# Shaping a minibinder for an acyltransferase

The target is an acyltransferase from Chloroflexota, or possibly one domain of it. The site lies mostly in its N-terminal strands and loops, where exposed backbone runs beside nonpolar and charged side chains.

Target sequence: MCATEVKIGARCMISWNCSIFDSIGHRMWLERSGEAEVEAPITIGDDVWIGPYSIIMKGVTIGENSIIGAGSVVRRDVPPNSLVYGNPARRAGTVVRWER

Starting 82-residue binder: LSNQLKMLILQKINSYFEAKGYDRFIKLKQKVVNGIIYLNAKIKVKDKDGKKVSKKERKKSAKQLKKLLKYDDVKVKIKVKN

The two are predicted to dock like this:
């Protein structure tokens, strides 16, 4: 049963060919942490811009006014007002504002 | 439901209200019951002035979005609220 959720705040821009992985679809057990979570909700704050070809992994919160650069794989929470990109996505700067 | 289709649906809902100048907060939940995929979208809206959108307009938007988001393997439910 896959009853997870994705929340997207106001005024977000989501570019083409992005993917959301709120479930990995398979059970697994890790040596140090035991059984891994299969599902976790994704939350995207207000005024977020997600660049094309980006992947947002389960359990990630993207803080408000942040920009996800094209082709990014976001595996950890993104603080507000952050520019991140890459695989894995890493912080590259502070966003003051962006416009469509 | 594929992750790409989930994102496409979110993008279409987001773009629909952007074109009207409405603020929107989108909550999308997926549920599978007896092999049937249900996708529930709850959307909170405010008009361009930050005020409540009329019940008539909210119902119209929900109907238009249901028509836009028809997919063979997914039952999409849309609720637009203040």
């Amino acid at each position: 049963m896959c009853a997870t959720e994705v929340k997207i705040g106001a005024r977000c821009m989501i570019s083409w060919n992005c993917s959301i992985f709120d479930s990995i679809g398979h059970r697994m057990w890790l040596e140090r942490s035991g059984e891994a979570e299969v599902e976790a909700p994704i939350t995207i704050g207000d005024d977020v811009w997600i660049g094309p070809y980006s992947i947002i992994m389960k359990g990630v919160t993207i803080g408000e006014n942040s920009i996800i650069g094209a082709g990014s794989v976001v595996r950890r929470d993104v603080p507000p007002n952050s520019l991140v990109y890459g695989n894995p996505a890493r912080r590259a700067g502070t966003v003051v504002r962006w416009e469509r | 439901l594929s992750n790409q289709l989930k994102m496409l649906i979110l993008q279409k809902i987001n773009s629909y209200f952007e074109a009207k100048g409405y603020d929107r907060f989108i909550k999308l939940k997926q549920k599978v019951v007896n092999g049937i995929i249900y996708l529930n979208a709850k959307i909170k809206v405010k008009d361009k002035d930050g005020k409540k959108v009329s019940k008539k307009e909210r119902k119209k938007s929900a109907k238009q979005l249901k028509k836009l988001l028809k997919y063979d393997d997914v039952k999409v439910k849309i609720k637009v609220k203040n």

All structures and binding outcomes here come from computation, with nothing measured. Target residues are always labelled as such; the rest belong to the binder.

## The first helix and first strand

Q: Consider M7L with K27T. Met7, in the helix, rests against target Ile14, Cys18, Ser19 and Ile20; Lys27, in the strand, forms a salt bridge with target Glu5. Does the pair raise, lower or preserve predicted binding?

A: Lowers it. The mutant cannot be placed reliably, so contacts do not show which mutation is responsible.

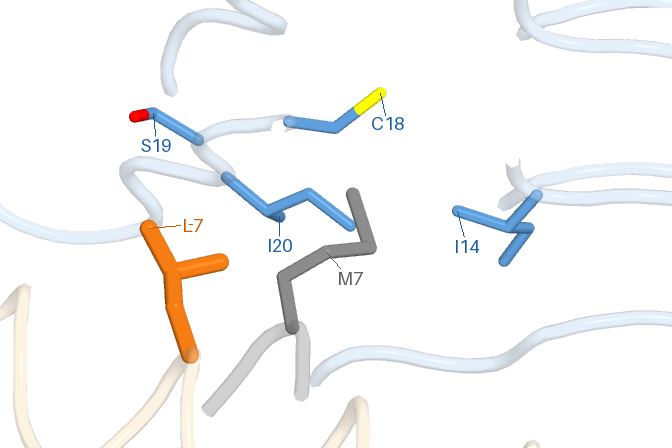
M7L, with the old side chain gray, the new one orange, and target Ile14, Cys18, Ser19 and Ile20 blue. Only one of the repeated predictions is pictured each time, with dashes for its possible hydrogen bonds; some don't hold up in repeat predictions, and the text doesn't count them.

Q: Suppose N3L replaces the helix asparagine lying against target Ile20 and Phe21. Is the predicted binder poorer?

A: Yes, poorer. Leucine might seem suited to these nonpolar neighbours, but the binding geometry is uncertain and the loss unexplained.

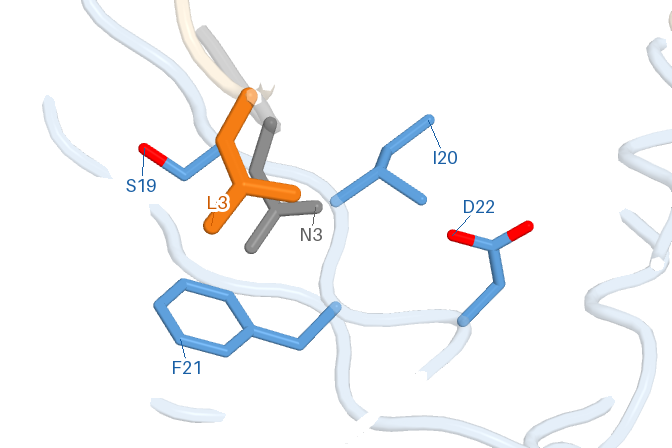
N3L, overlaid on the earlier pose, near target Ile20 and Phe21.

Q: Lys31, in the strand, grazes target Met1 and Cys2. True or false: K31R is predicted to bind less tightly than the best design so far.

A: False; predicted binding is roughly equal. Arg31 only brushes target Ala3, and exchanging positive residues at the rim probably changes little. Lys31 stays.

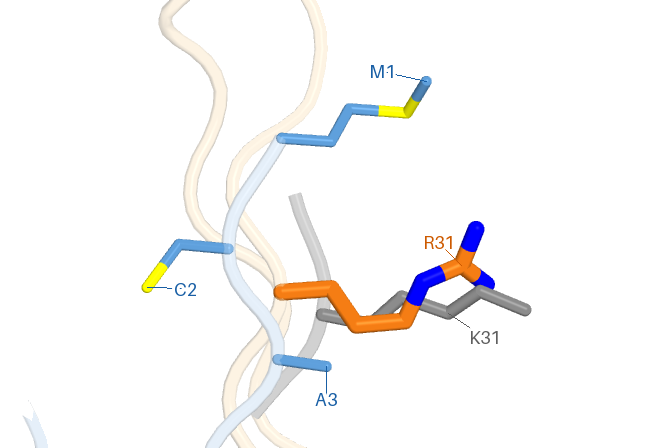
K31R beside target Met1, Cys2 and Ala3.

Q: In the strand, Phe25 covers target Lys7, Ile8 and Gly9, while Lys27 pairs with target Glu5. Is the F25L, K27T mutant predicted to be the better binder?

A: No, predicted comparable, though without a trustworthy pose to explain why. The starting design stays.

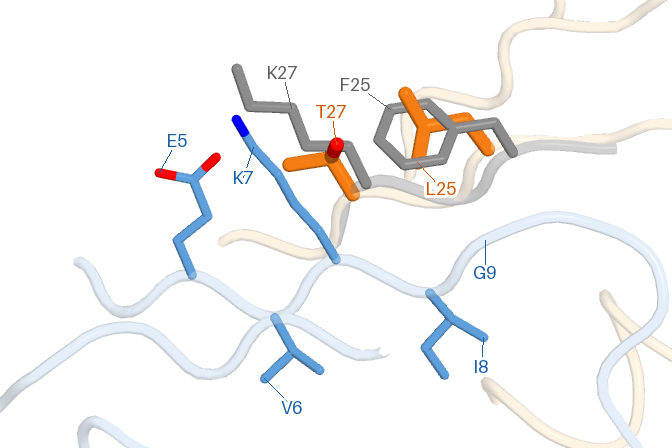
F25L and K27T along target Glu5 through Gly9.

## The helix against the target's loops

Q: Consider L1S with Q11R. The terminal Leu1 makes no lasting target contact; Gln11, in the helix, hydrogen-bonds to the backbone of target Ile14. Does predicted binding rise, fall or hold?

A: It rises, and both mutations carry forward. Arg11 keeps the hydrogen bond and lies along target Ile14, Ser15 and Trp16, although Lys29 loses its salt bridge to target Glu5. Ser1 stays off the interface, so arginine's longer reach is a plausible cause, but it is not tested alone.

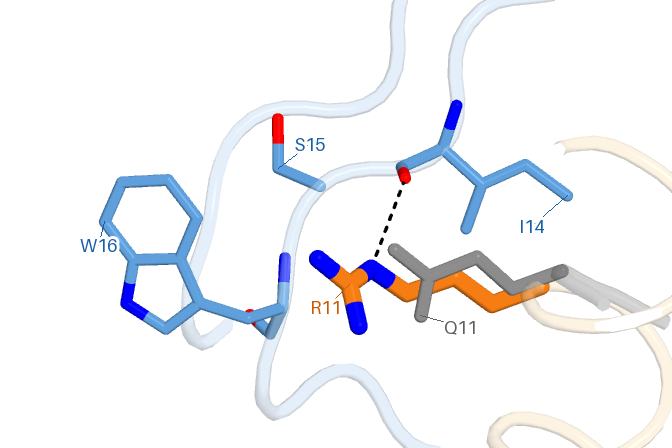
Q11R beside target Ile14, Ser15 and Trp16.

Q: Suppose M7D replaces the methionine nestled among target Ile14, Cys18, Ser19 and Ile20. Do we expect a poorer binder?

A: Yes, the prediction is far poorer. No dependable pose emerges, but burying a charge in this largely nonpolar patch would probably be costly.

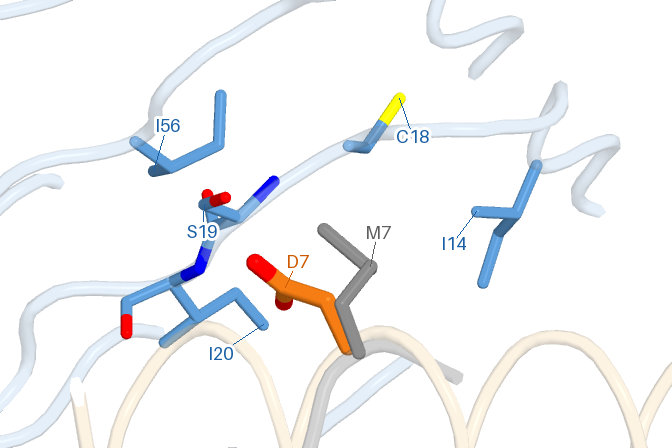
M7D, overlaid on the earlier pose, near target Ile14, Cys18, Ile20 and Ile56.

## The paired strand and the helix tip

Q: Leu28 hydrogen-bonds to target Val6, backbone to backbone. True or false: L28A is predicted to bind less tightly than the best design so far.

A: False; it is predicted to bind far more tightly, and Ala28 is kept. The backbone bond survives, Lys31 settles against target Ala3, and Asp23 loses its packing against target Arg11. A smaller side chain may let the strands fit together more comfortably.

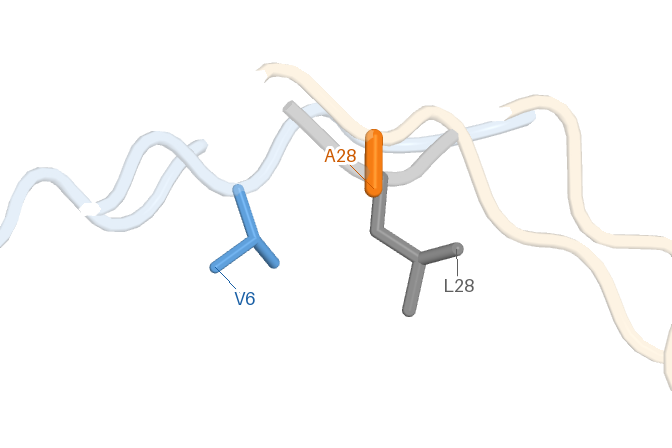
L28A opposite target Val6.

Q: At the helix tip, Ser2 has no stable target contact and Gln4 skims target Cys18 and Ser19. Is the S2P, Q4Y mutant predicted to be better?

A: No, predicted worse. Tyr4 leans on target Asn17 and hydrogen-bonds to it, but Arg11 loses its bond to target Ile14. Perhaps the pair nudges the helix out of position.

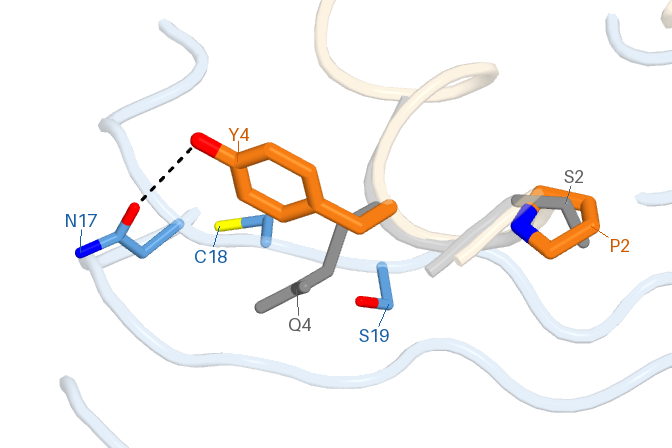
S2P and Q4Y with target Asn17, Cys18 and Ser19.

Q: Consider S2P, off the interface, with A28L, at the backbone link to target Val6. Do they raise, lower or preserve predicted binding?

A: Lower it greatly. The link holds, but Lys6 slips off target Ile20, Phe25 leaves target Ile8, and Arg24 loses a hydrogen bond to target Cys12. Leucine's bulk may disturb the binder's seating.

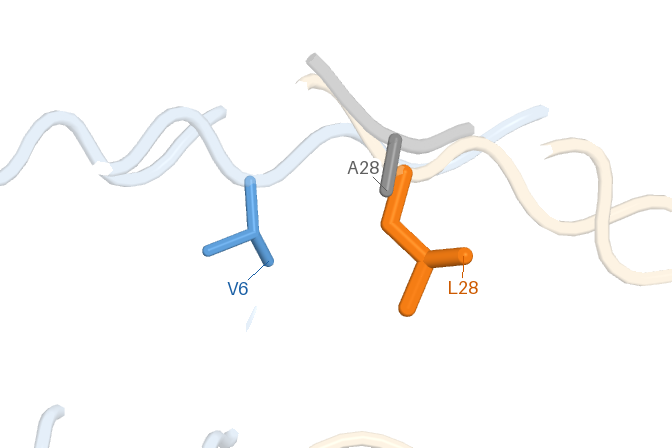
A28L opposite target Val6.

Q: Suppose R24A accompanies A28L. Arg24, in the strand, hydrogen-bonds to the backbones of target Ala10 and Cys12 but sits near the like-charged target Arg100; Ala28 pairs with target Val6. Is predicted binding poorer?

A: No, about as good as before, and neither is kept. Ala24 gives up those bonds, while Asp23 settles against target Ala10 and Arg11. Relief of charge repulsion may offset a cost from leucine.

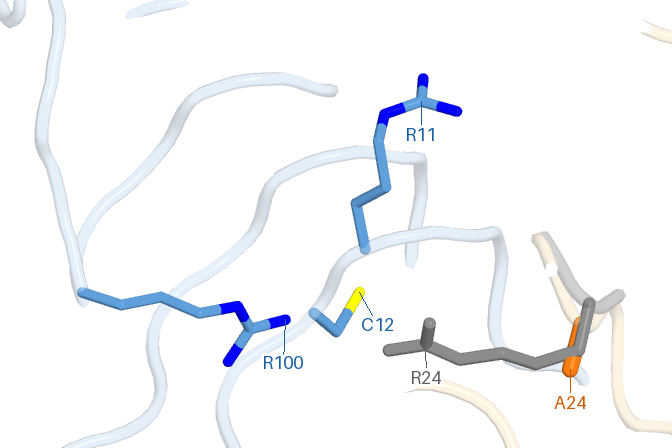
R24A with target Arg11, Cys12 and Arg100.

Q: Along the strand, Lys29 touches target Glu5 and Lys31 touches target Ala3. True or false: K29R with K31R weakens predicted binding.

A: True, it is predicted to bind less tightly. Arg31 keeps its contact and Gln30 gains a hydrogen bond to target Asp22, but Arg29 merely grazes target Ala3 through Glu5. Its broader tip may fit less well there.

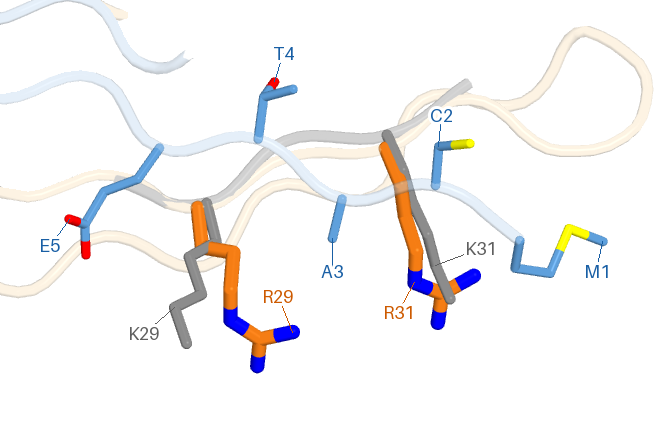
K29R and K31R along target Met1 through Glu5.

Q: Ser2 lies off the interface, and Arg24 bonds to target Ala10 and Cys12 near target Arg100. Is the S2P, R24A mutant predicted to be the better binder?

A: Yes, predicted better, and both carry forward. Asp23 gains packing against target Ala10 and Arg11, and Phe25 shifts from target Lys7 and Ile8 toward target Ala10. Removing repulsion may outweigh the lost hydrogen bonds, and proline often suits a helix's first turn, but neither mutation is tested alone.

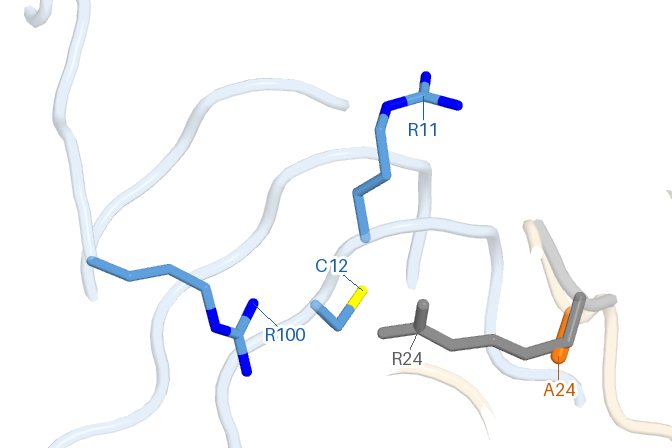
R24A near target Arg11, Cys12 and Arg100.

## The strand opposite target Val6

Q: Consider A28L, opposite target Val6, with V76Y, at a third-strand position lacking steady target contact. Does predicted binding rise, fall or hold?

A: It falls sharply. Tyr76 gains no lasting contact, and Gln30 loses its backbone bond to target Thr4, suggesting that the strand pairing frays.

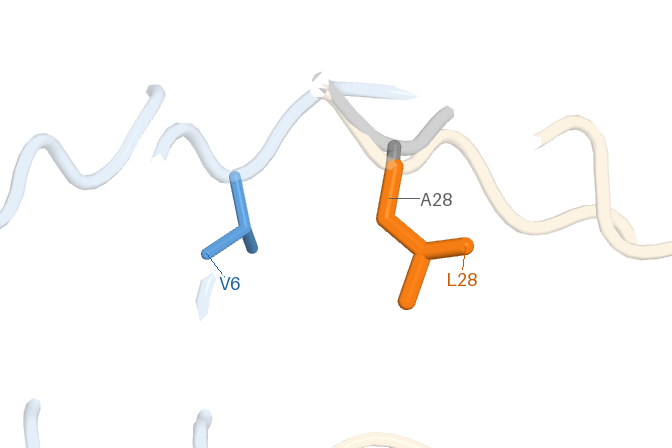
A28L beside target Val6.

Q: Suppose Q4Y changes the glutamine skimming target Cys18 and Ser19, and A28L the alanine paired with target Val6. Is the predicted binder poorer?

A: Yes, far poorer. Its placement is too uncertain to interpret, though both mutations appear in earlier setbacks.

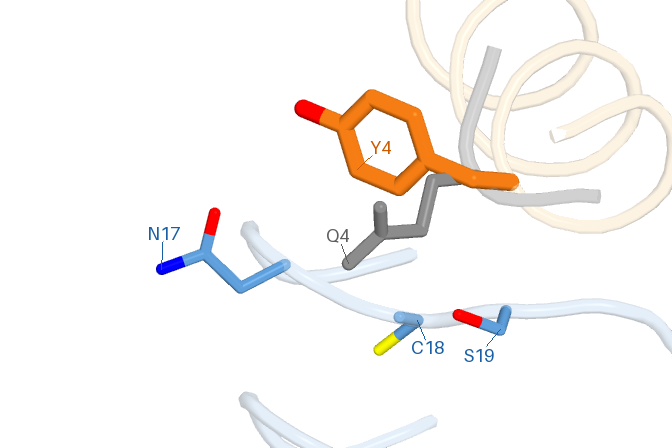
Q4Y, overlaid on the earlier pose, near target Asn17, Cys18 and Ser19.

Q: True or false: A28L alone, at the backbone link to target Val6, is predicted to bind less tightly than the best design so far.

A: True, and by a wide margin. The link persists and Lys29 regains its salt bridge with target Glu5, so contacts do not explain the loss. This mutant does isolate position 28, where size is the likely problem.

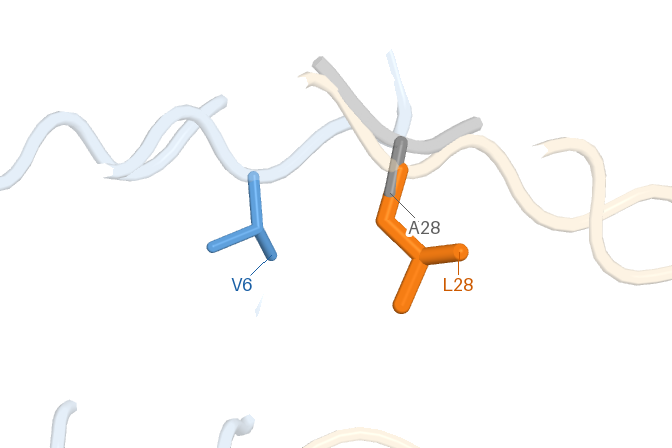
A28L across from target Val6.

Q: Phe25 now rests on target Gly9 and Ala10, and Ala28 pairs with target Val6. Is the F25E, A28L mutant predicted to be better?

A: No, predicted worse. Glu25 forms a salt bridge with target Lys7, as does Lys29 with target Glu5. The drop is milder than with A28L alone, so glutamate may partly compensate.

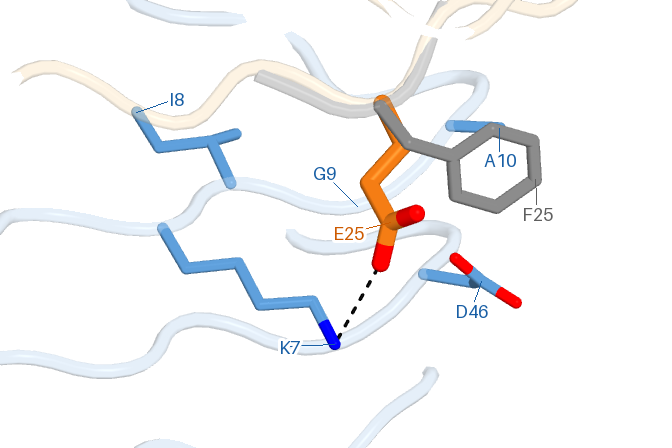
F25E with target Lys7 through Ala10 and target Asp46.

Q: Consider A28L, opposite target Val6, with V32I, farther along the strand where valine has no steady target contact. Do they raise, lower or preserve predicted binding?

A: Lower it. Ile32 brushes target Met1 and Cys2, and Lys29 again bridges to target Glu5. Isoleucine may soften leucine's cost, though such light contact hardly explains how.

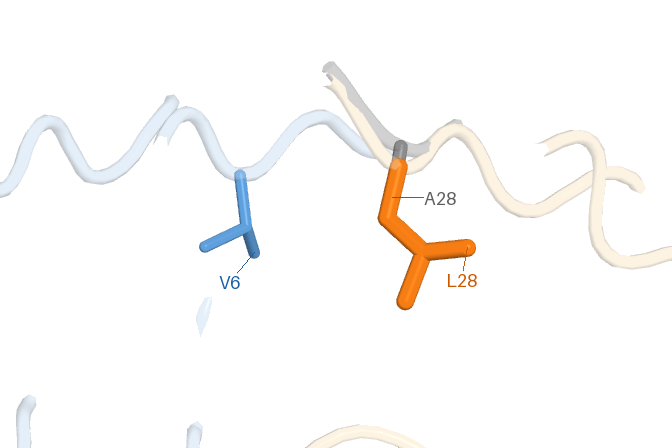
A28L next to target Val6.

## The whole interface

The best design carries L1S, S2P, Q11R, R24A and L28A. It is predicted to bind far better than the starting design, with a confidently modelled interface.

Final sequence: SPNQLKMLILRKINSYFEAKGYDAFIKAKQKVVNGIIYLNAKIKVKDKDGKKVSKKERKKSAKQLKKLLKYDDVKVKIKVKN

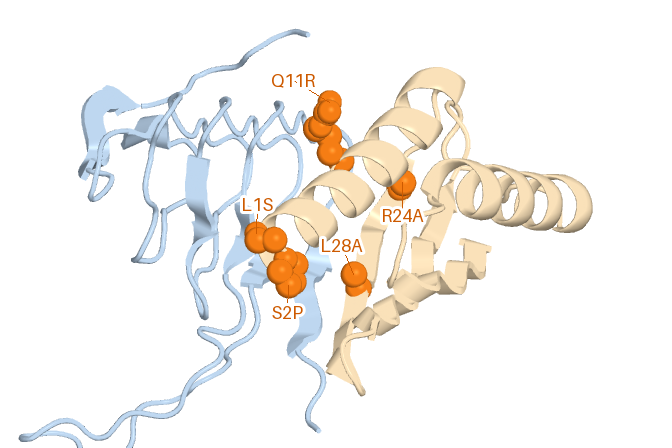
The final complex, with the target pale blue, the binder pale orange and side chains that differ from the start as orange spheres.

The predictions favor a strand whose backbone at positions 26, 28 and 30 pairs with target Ile8, Val6 and Thr4, with a small alanine at 28. Salt bridges flank the interface, joining Lys6 to target Asp22, Glu18 to target Arg100 and Asp23 to target Arg11.

On the helix, they favor Asn3 against target Ile20 and Phe21, nonpolar Met7 by target Ile14 and Ile20, and probably a long arginine at 11 reaching target Trp16. Leu10 covers target Val6 and Ile8, and Asn14 bonds to the backbone of target Cys12, though neither position is varied.

They disfavor leucine at 28 or 3 and aspartate at 7. Paired mutations suggest, less firmly, avoiding tyrosine at 4, arginines at both 29 and 31, and a positive charge at 24 beside target Arg100.